Changing an antibody Fv against a DUF952 domain protein: the candidates in order

The target is a DUF952 domain-containing protein from Nitriliruptor; DUF stands for "domain of unknown function". The binder is an antibody Fv, with its heavy chain written HC and its light chain LC, and each chain is numbered sequentially. All structures here are computed models, and every statement about binding comes from calculated interface scores, not from laboratory measurement.

Target sequence: MLVEQPVTPILHIAVATEWEAAGSSYAPPAFTEDGFVHCSAPHQIATVADARFAGREDLVVLTIDSTRLTAPVVWEDLADEGQQFPHVYGPIDRTAVLEARPYRPGPDGRFPRPL

The site is notably acidic. Glu33 and Asp34 sit on one side, Glu76, Asp77 and Asp80 on the other, with Phe36, Leu78 and Tyr89 offering greasy or aromatic surface. In the starting model, HC Trp33 packed against Phe36 and Leu78, HC Arg97 formed a salt bridge with Asp80, and LC Arg92 paired with Glu33 and Asp34.

Starting design: VH: QVQLTESGPGLVAPSQSLSITCTVSGFPLSSYWMHWVRQPPGKGLEWLVVILTIGITSYNSALKSRLSISKDNSKSQVFLKMNSLQTDDTAMYYCARNESFKYWGQGTTLTVSS VL: DIELTQSPATLSVTPGDSVSLSCRASQSVTNNLHWYQQKSHESPRLLIKYRSTLASGIPSRFSGSGSGTDFTLSINSVETEDFGMYFCQQSRKFLWTFGGGTKLEIK

Each candidate below was built on the incumbent, meaning the best design up to that point.

1. The first candidate put arginine in place of HC Ser31 (CDR-H1), which had only grazed the target's Glu76, and lysine in place of HC Arg97 (CDR-H3), which held the salt bridge to Asp80. It was predicted to bind more weakly, so the starting design stayed the incumbent. Neither new side chain was placed reliably in the model. Both are positively charged, as an acidic site should like, so charge alone does not explain the result.

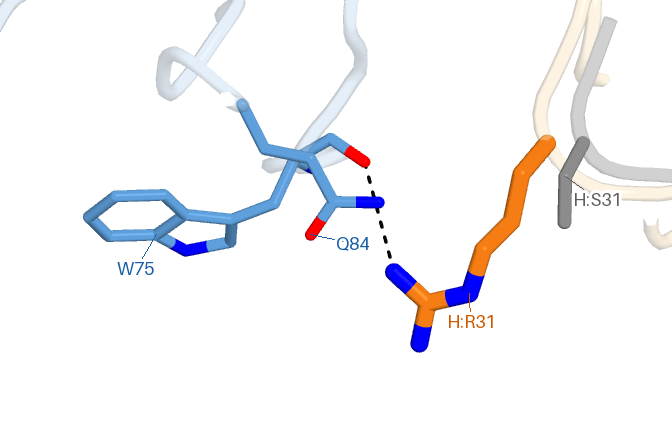
Arginine in place of HC Ser31, with the target's Trp75 and Gln84; the old side chain is gray, the new one orange and the target's residues blue. The close-ups each come from a single predicted structure, whose polar contacts are dashed; the text goes by what most predictions agree on, which may be fewer bonds.

2. This candidate put serine in place of HC Thr53 (CDR-H2), which packed against Val74 and hydrogen-bonded to Glu76, and histidine in place of HC Glu99 (CDR-H3), which touched Leu78 through packing and a backbone-to-backbone hydrogen bond. The predicted effect was strongly positive, and both replacements were carried forward. Ser53 hydrogen-bonded to Glu76 and Tyr89, while His99 kept both of the old contacts with Leu78. Removing a negative charge from an acidic neighborhood may have helped, but the two replacements were not separated.

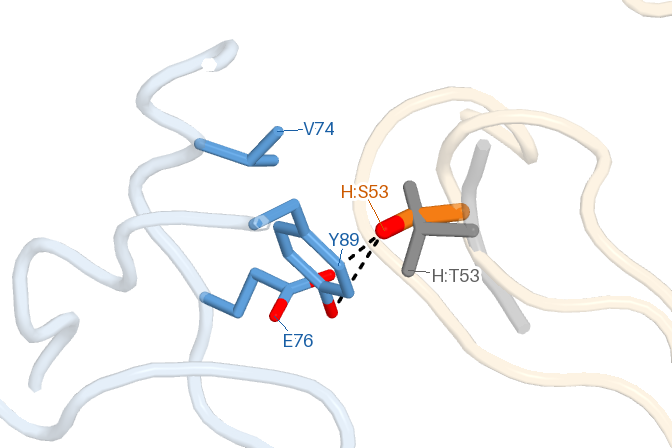
Serine in place of HC Thr53, with the target's Val74, Glu76 and Tyr89.

3. Next came aspartate in place of HC Ser53, which hydrogen-bonded to Glu76 and Tyr89, and proline in place of HC Ser100 (CDR-H3), which lay loosely against Ala79 and Asp80. The pair was expected to hurt affinity badly, and the incumbent stood. The model gave no trustworthy placement for either residue. A likely reason is repulsion between Asp53 and the target's Glu76, though proline's stiffness could also have contributed.

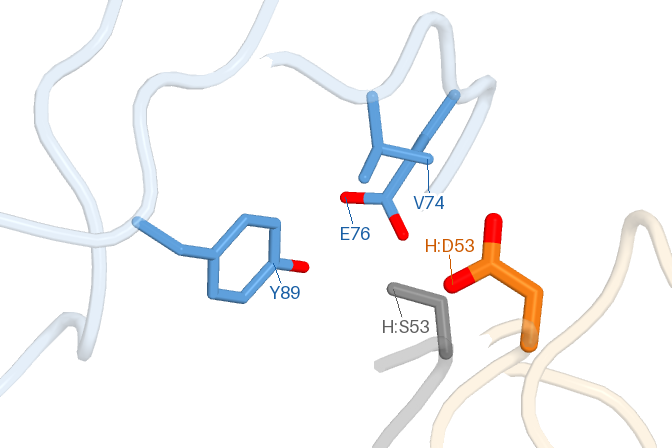
Aspartate in place of HC Ser53, laid onto the earlier design's pose, with the target's Val74, Glu76 and Tyr89.

4. Alanine in place of HC Ser53 was paired with isoleucine in place of HC Arg97, the partner of Asp80. This candidate was predicted to bind far more weakly and was dropped. Ala53 kept only loose contact, and Ile97 had no stable contact at all. HC Lys102 and LC Lys49 formed new salt bridges with Asp80, yet that did not rescue the score. The probable cause is the loss of polar and charged groups, which neither alanine nor isoleucine can replace.

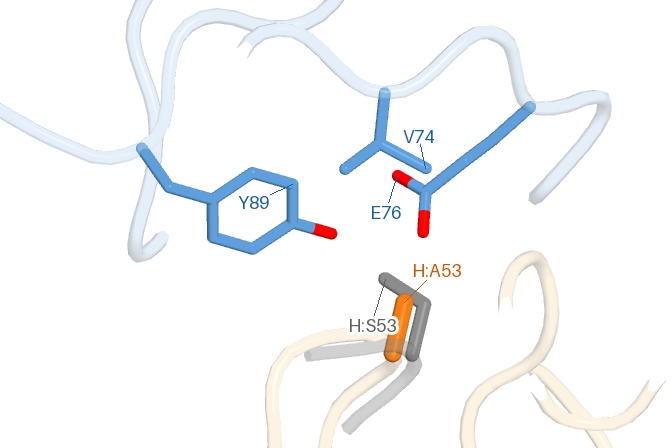
Alanine in place of HC Ser53, with the target's Val74, Glu76 and Tyr89.

5. Tyrosine in place of HC Ser31, which lightly touched Val74, Trp75 and Glu76, was tried with threonine in place of HC Ser53. The two together were predicted to be very harmful, leaving the incumbent unchanged. Yet Tyr31 packed on Val74, and Thr53 kept the hydrogen bonds to Glu76 and Tyr89 while also packing on Val74. These contacts do not explain the drop.

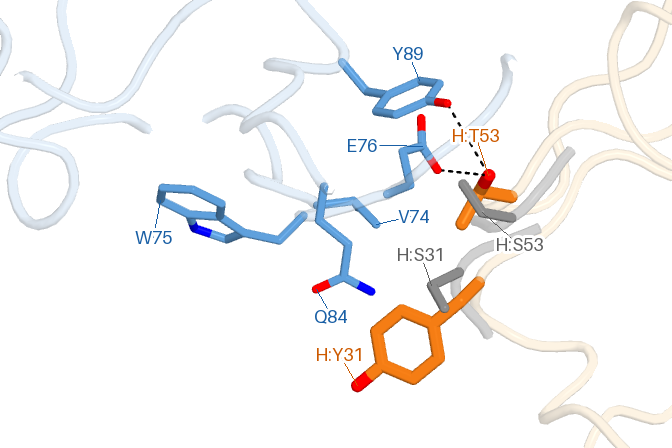
Threonine in place of HC Ser53 and tyrosine in place of HC Ser31, with the target's Val74, Trp75, Glu76, Gln84 and Tyr89.

6. On the light chain, methionine replaced LC Lys49, a framework residue whose side chain hydrogen-bonded to the backbone of Ala79 and Asp80, and histidine replaced LC Arg92 (CDR-L3), which bridged Glu33 and Asp34. The candidate was expected to have reduced affinity and was not kept. Met49 packed on Glu81, and His92 only brushed Glu33. Loss of positive charge facing acidic residues is the likely reason, with the two shares unknown.

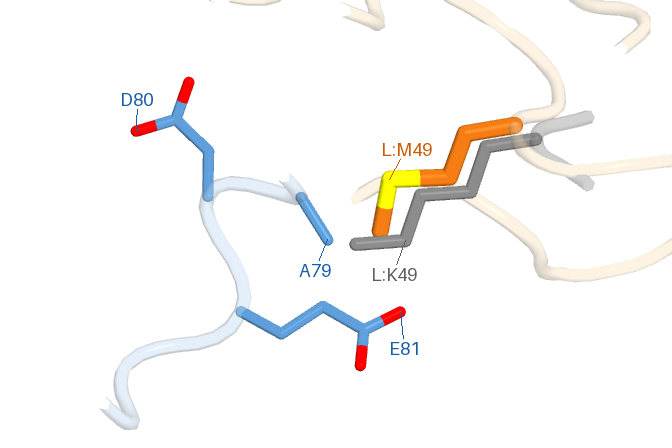
Methionine in place of LC Lys49, with the target's Ala79, Asp80 and Glu81.

7. Here glycine took the place of both HC Ser53 and HC His99, the latter packing on Leu78 and bonded to it backbone to backbone. The predicted effect was heavily negative, and the incumbent held. Gly53 hardly reached Glu76, and Gly99 lost its steady contact. HC Trp33 regained a hydrogen bond to Glu76 and HC Ile54 packed on Val74, without making up the deficit. Glycine has no side chain to offer, which probably accounts for much of this.

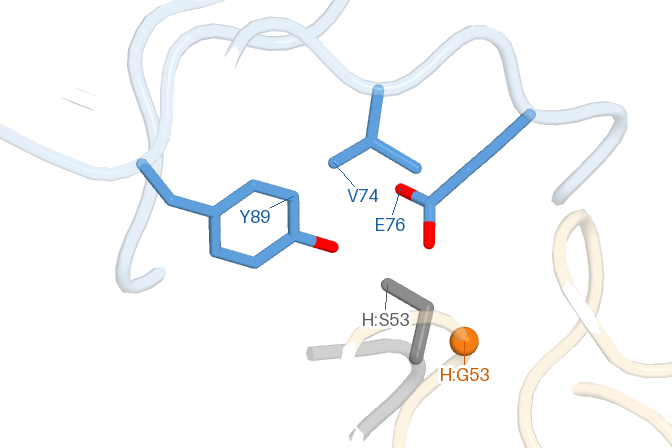
Glycine in place of HC Ser53, with the target's Val74, Glu76 and Tyr89.

8. Two large aromatics followed: phenylalanine in place of HC Ser31, and tryptophan in place of HC Ile54 (CDR-H2), which packed on Tyr89. Affinity was predicted to fall sharply, so neither was adopted. The new residues did find contacts, Phe31 with Asp77 and Gln84, Trp54 with Pro72, Val74 and Tyr89. But the whole pose shifted, and HC Trp33 lost its packing on Phe36 and its bond to Tyr89. The added bulk may have forced that shift.

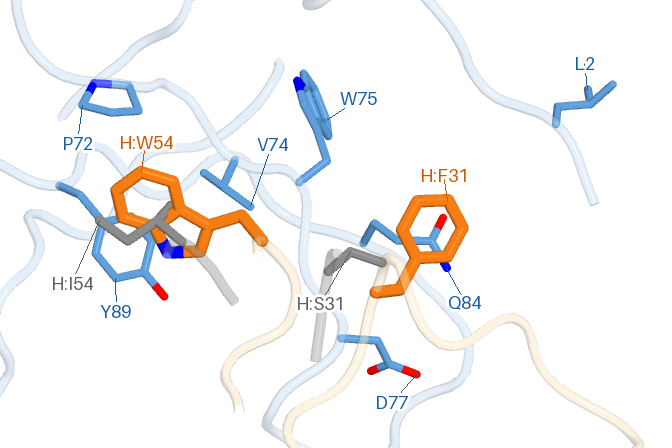
Phenylalanine in place of HC Ser31 and tryptophan in place of HC Ile54, with the target's Leu2, Pro72, Val74, Trp75, Asp77, Gln84 and Tyr89.

9. Aspartate in place of HC Ser53 returned, this time with glutamine in place of HC Ile54. The pair was predicted to bind much more weakly, and the incumbent remained. Again neither residue was placed dependably. Repulsion between Asp53 and Glu76 would fit both aspartate candidates, although the loss of greasy Ile54 beside Tyr89 may also matter.

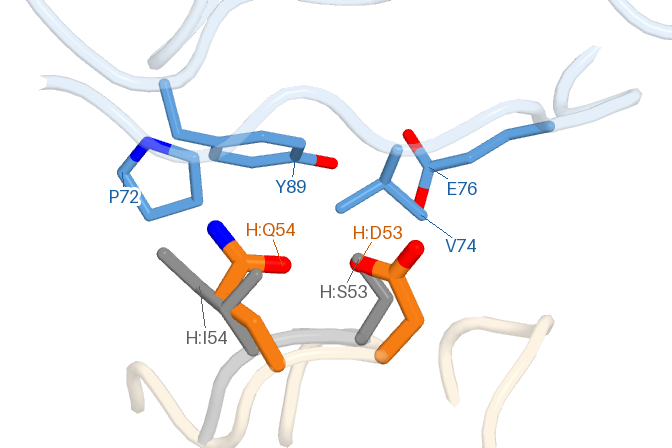
Aspartate in place of HC Ser53 and glutamine in place of HC Ile54, laid onto the earlier design's pose, with the target's Pro72, Val74, Glu76 and Tyr89.

10. In CDR-L3, histidine replaced LC Ser91, which had no steady target contact, and leucine replaced LC Lys93, which lay loosely near Glu33. The candidate was predicted to bind more tightly, and both replacements joined the incumbent. Leu93 packed on Glu33, and the neighboring LC Phe94 now packed on Asp34 and Gly35. His91 still made no steady contact. LC Arg92 lost its bridge to Asp34, so the gain came with a cost; better packing around the loop is a reasonable guess at its source.

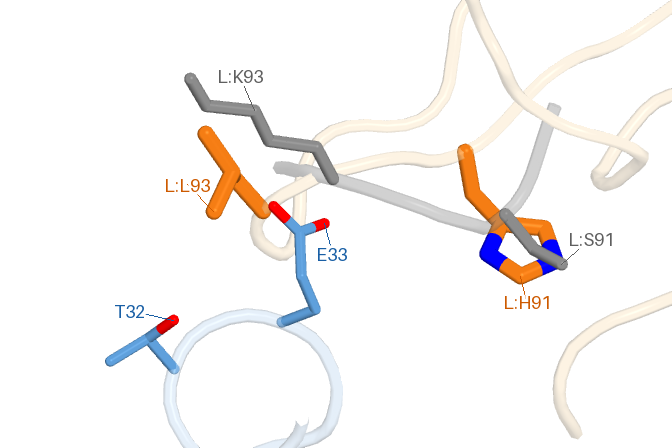
Leucine in place of LC Lys93 and histidine in place of LC Ser91, with the target's Thr32 and Glu33.

11. Glycine in place of HC Ser31 and phenylalanine in place of HC Tyr32 (CDR-H1) changed two residues that only skimmed the target, Tyr32 near Glu76 and Gln84. The pair was predicted to be harmless, with affinity about level, and the incumbent was retained. Gly31 kept the same loose contacts and Phe32 had none that were steady. Little was at stake in the contacts being given up, which fits the flat result.

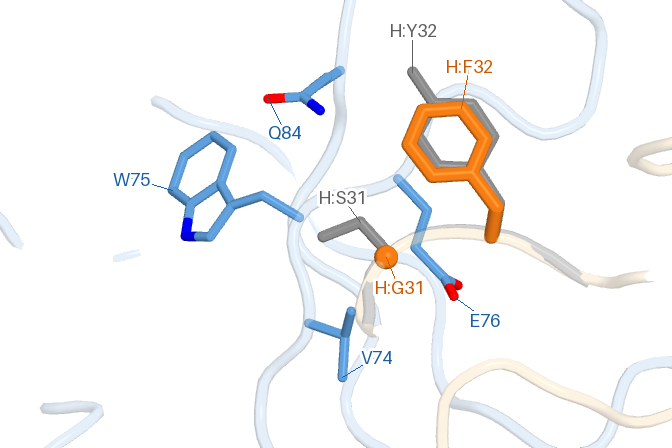
Glycine in place of HC Ser31 and phenylalanine in place of HC Tyr32, with the target's Val74, Trp75, Glu76 and Gln84.

12. Threonine in place of HC Ser53 came back, now with lysine in place of LC Phe94, which packed on Asp34 and Gly35. This candidate was expected to enhance affinity, and both replacements were carried forward. Thr53 kept the hydrogen bonds to Glu76 and Tyr89 and packed on Glu76, while Lys94 stayed loosely near Glu33 and Asp34. HC Ser31 gained hydrogen bonds to Asp77 and Gln84, and HC Tyr32 one to Asp77. A positive charge near two acids may have helped, but the pair was not split.

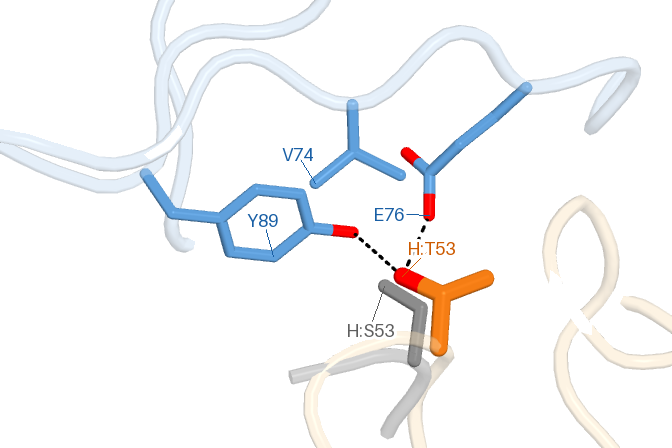
Threonine in place of HC Ser53, with the target's Val74, Glu76 and Tyr89.

13. Tyrosine replaced HC Trp33, which packed on Phe36 and Leu78 and hydrogen-bonded to Glu76 and Tyr89, and arginine replaced LC His91, which now brushed Glu33. The combination was predicted to be severely harmful and was rejected. Arg91 gained a salt bridge with Asp34, but Tyr33 lost Phe36 and Glu76, and HC Ser31 lost its hydrogen bonds. Tyrosine's smaller ring probably could not cover what tryptophan had covered.

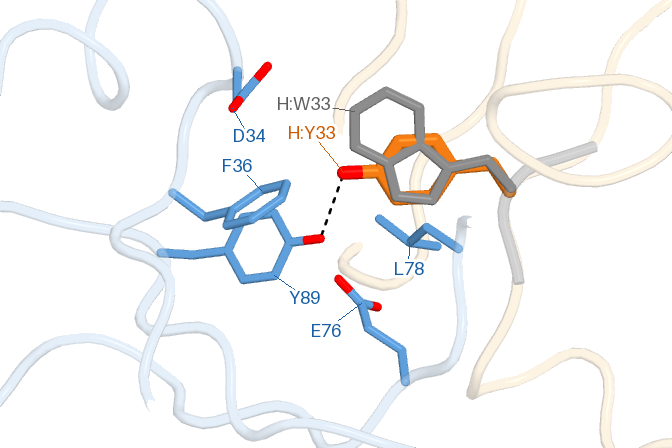
Tyrosine in place of HC Trp33, with the target's Asp34, Phe36, Glu76, Leu78 and Tyr89.

14. Valine in place of HC Thr53 was joined by asparagine in place of HC His99, which packed on Leu78. Binding was predicted to be much weaker, and the incumbent stood. Val53 packed on Val74, Glu76 and Tyr89 but made no hydrogen bond; Asn99 kept only a backbone bond to Leu78. Valine is close to threonine in size but lacks the hydroxyl, a likely part of the loss.

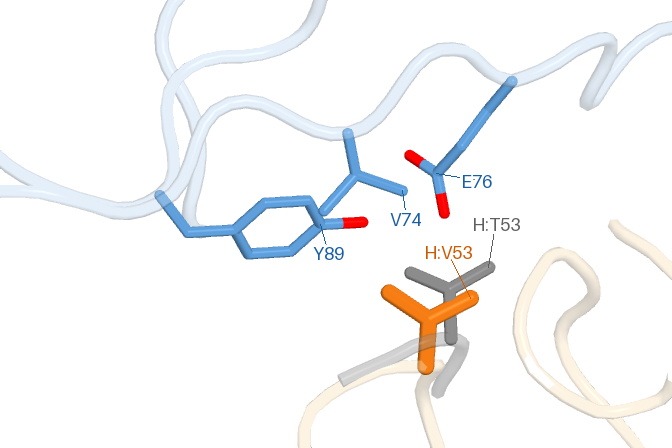
Valine in place of HC Thr53, with the target's Val74, Glu76 and Tyr89.

15. Lysine replaced LC Arg92, which packed on and bridged Glu33, and serine replaced LC Leu93, which packed on Thr32 and Glu33 and hydrogen-bonded to Glu33 through its own backbone. The predicted effect was strongly negative, and neither was kept. Both new residues made only slight contact with Glu33, and HC Ser31 lost its hydrogen bonds as well. Since lysine keeps the charge, charge by itself was evidently not enough.

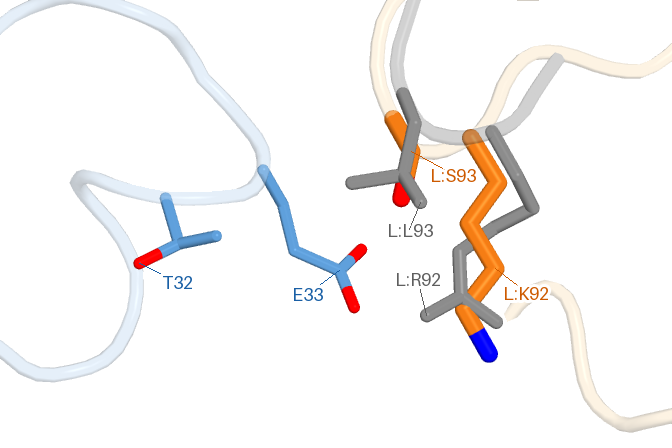
Serine in place of LC Leu93 and lysine in place of LC Arg92, with the target's Thr32 and Glu33.

16. Glutamine replaced HC Ser31, which hydrogen-bonded to Trp75's backbone, to Asp77 backbone to backbone, and to Gln84, and histidine replaced LC Leu93. The candidate was expected to hurt affinity greatly and was set aside. Gln31 and His93 touched the target only lightly, and HC Tyr32 lost its contacts with Asp77. Glutamine is polar too, so its larger size is the likelier problem at that position.

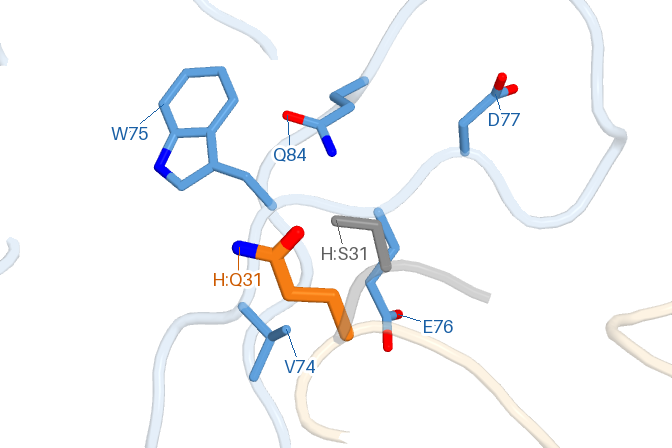
Glutamine in place of HC Ser31, with the target's Val74, Trp75, Glu76, Asp77 and Gln84.

The best design overall was therefore the twelfth candidate, predicted to bind far more tightly than the start. It differs from the start by HC His99, LC His91, LC Leu93 and LC Lys94; HC residue 53 is threonine again.

Final design: VH: QVQLTESGPGLVAPSQSLSITCTVSGFPLSSYWMHWVRQPPGKGLEWLVVILTIGITSYNSALKSRLSISKDNSKSQVFLKMNSLQTDDTAMYYCARNHSFKYWGQGTTLTVSS VL: DIELTQSPATLSVTPGDSVSLSCRASQSVTNNLHWYQQKSHESPRLLIKYRSTLASGIPSRFSGSGSGTDFTLSINSVETEDFGMYFCQQHRLKLWTFGGGTKLEIK

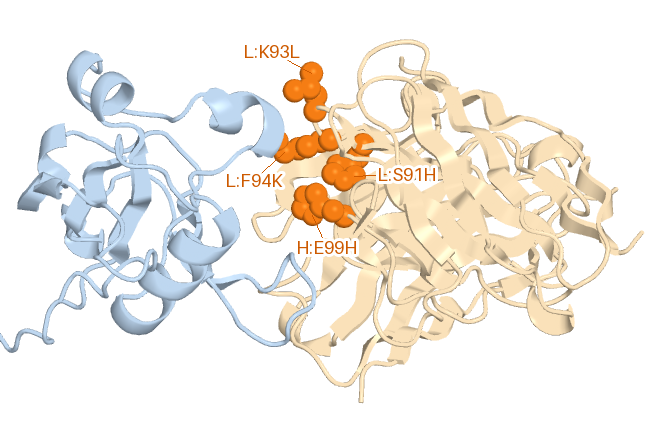
The whole final complex, with the target pale blue, the binder pale orange and the side chains that differ from the start shown as orange spheres.

What this target wants from a binder, as far as the predictions go, is a small hydroxyl residue at HC 53, facing Glu76 and Tyr89. Serine and threonine each appeared in improving pairs, while aspartate, alanine, glycine and valine all came with large losses. At HC 31 they favor something small: serine was best, glycine roughly neutral earlier on, and arginine, tyrosine, phenylalanine and glutamine all sat in losing pairs.

HC Trp33 looks worth keeping for Phe36 and Leu78, and HC Ile54 for Tyr89. The predictions also favor arginine at HC 97 for Asp80 and at LC 92 for Glu33; lysine did not substitute well in either place. Histidine at HC 99 outlasted glycine and asparagine, and leucine at LC 93 outlasted serine and histidine. LC Lys49 and LC Lys94 suit the acidic surroundings, though less certainly.

What to avoid is added negative charge near Glu76, bulk at HC 31, and trading away the arginines. Because every candidate carried two replacements, these are leanings rather than isolated effects.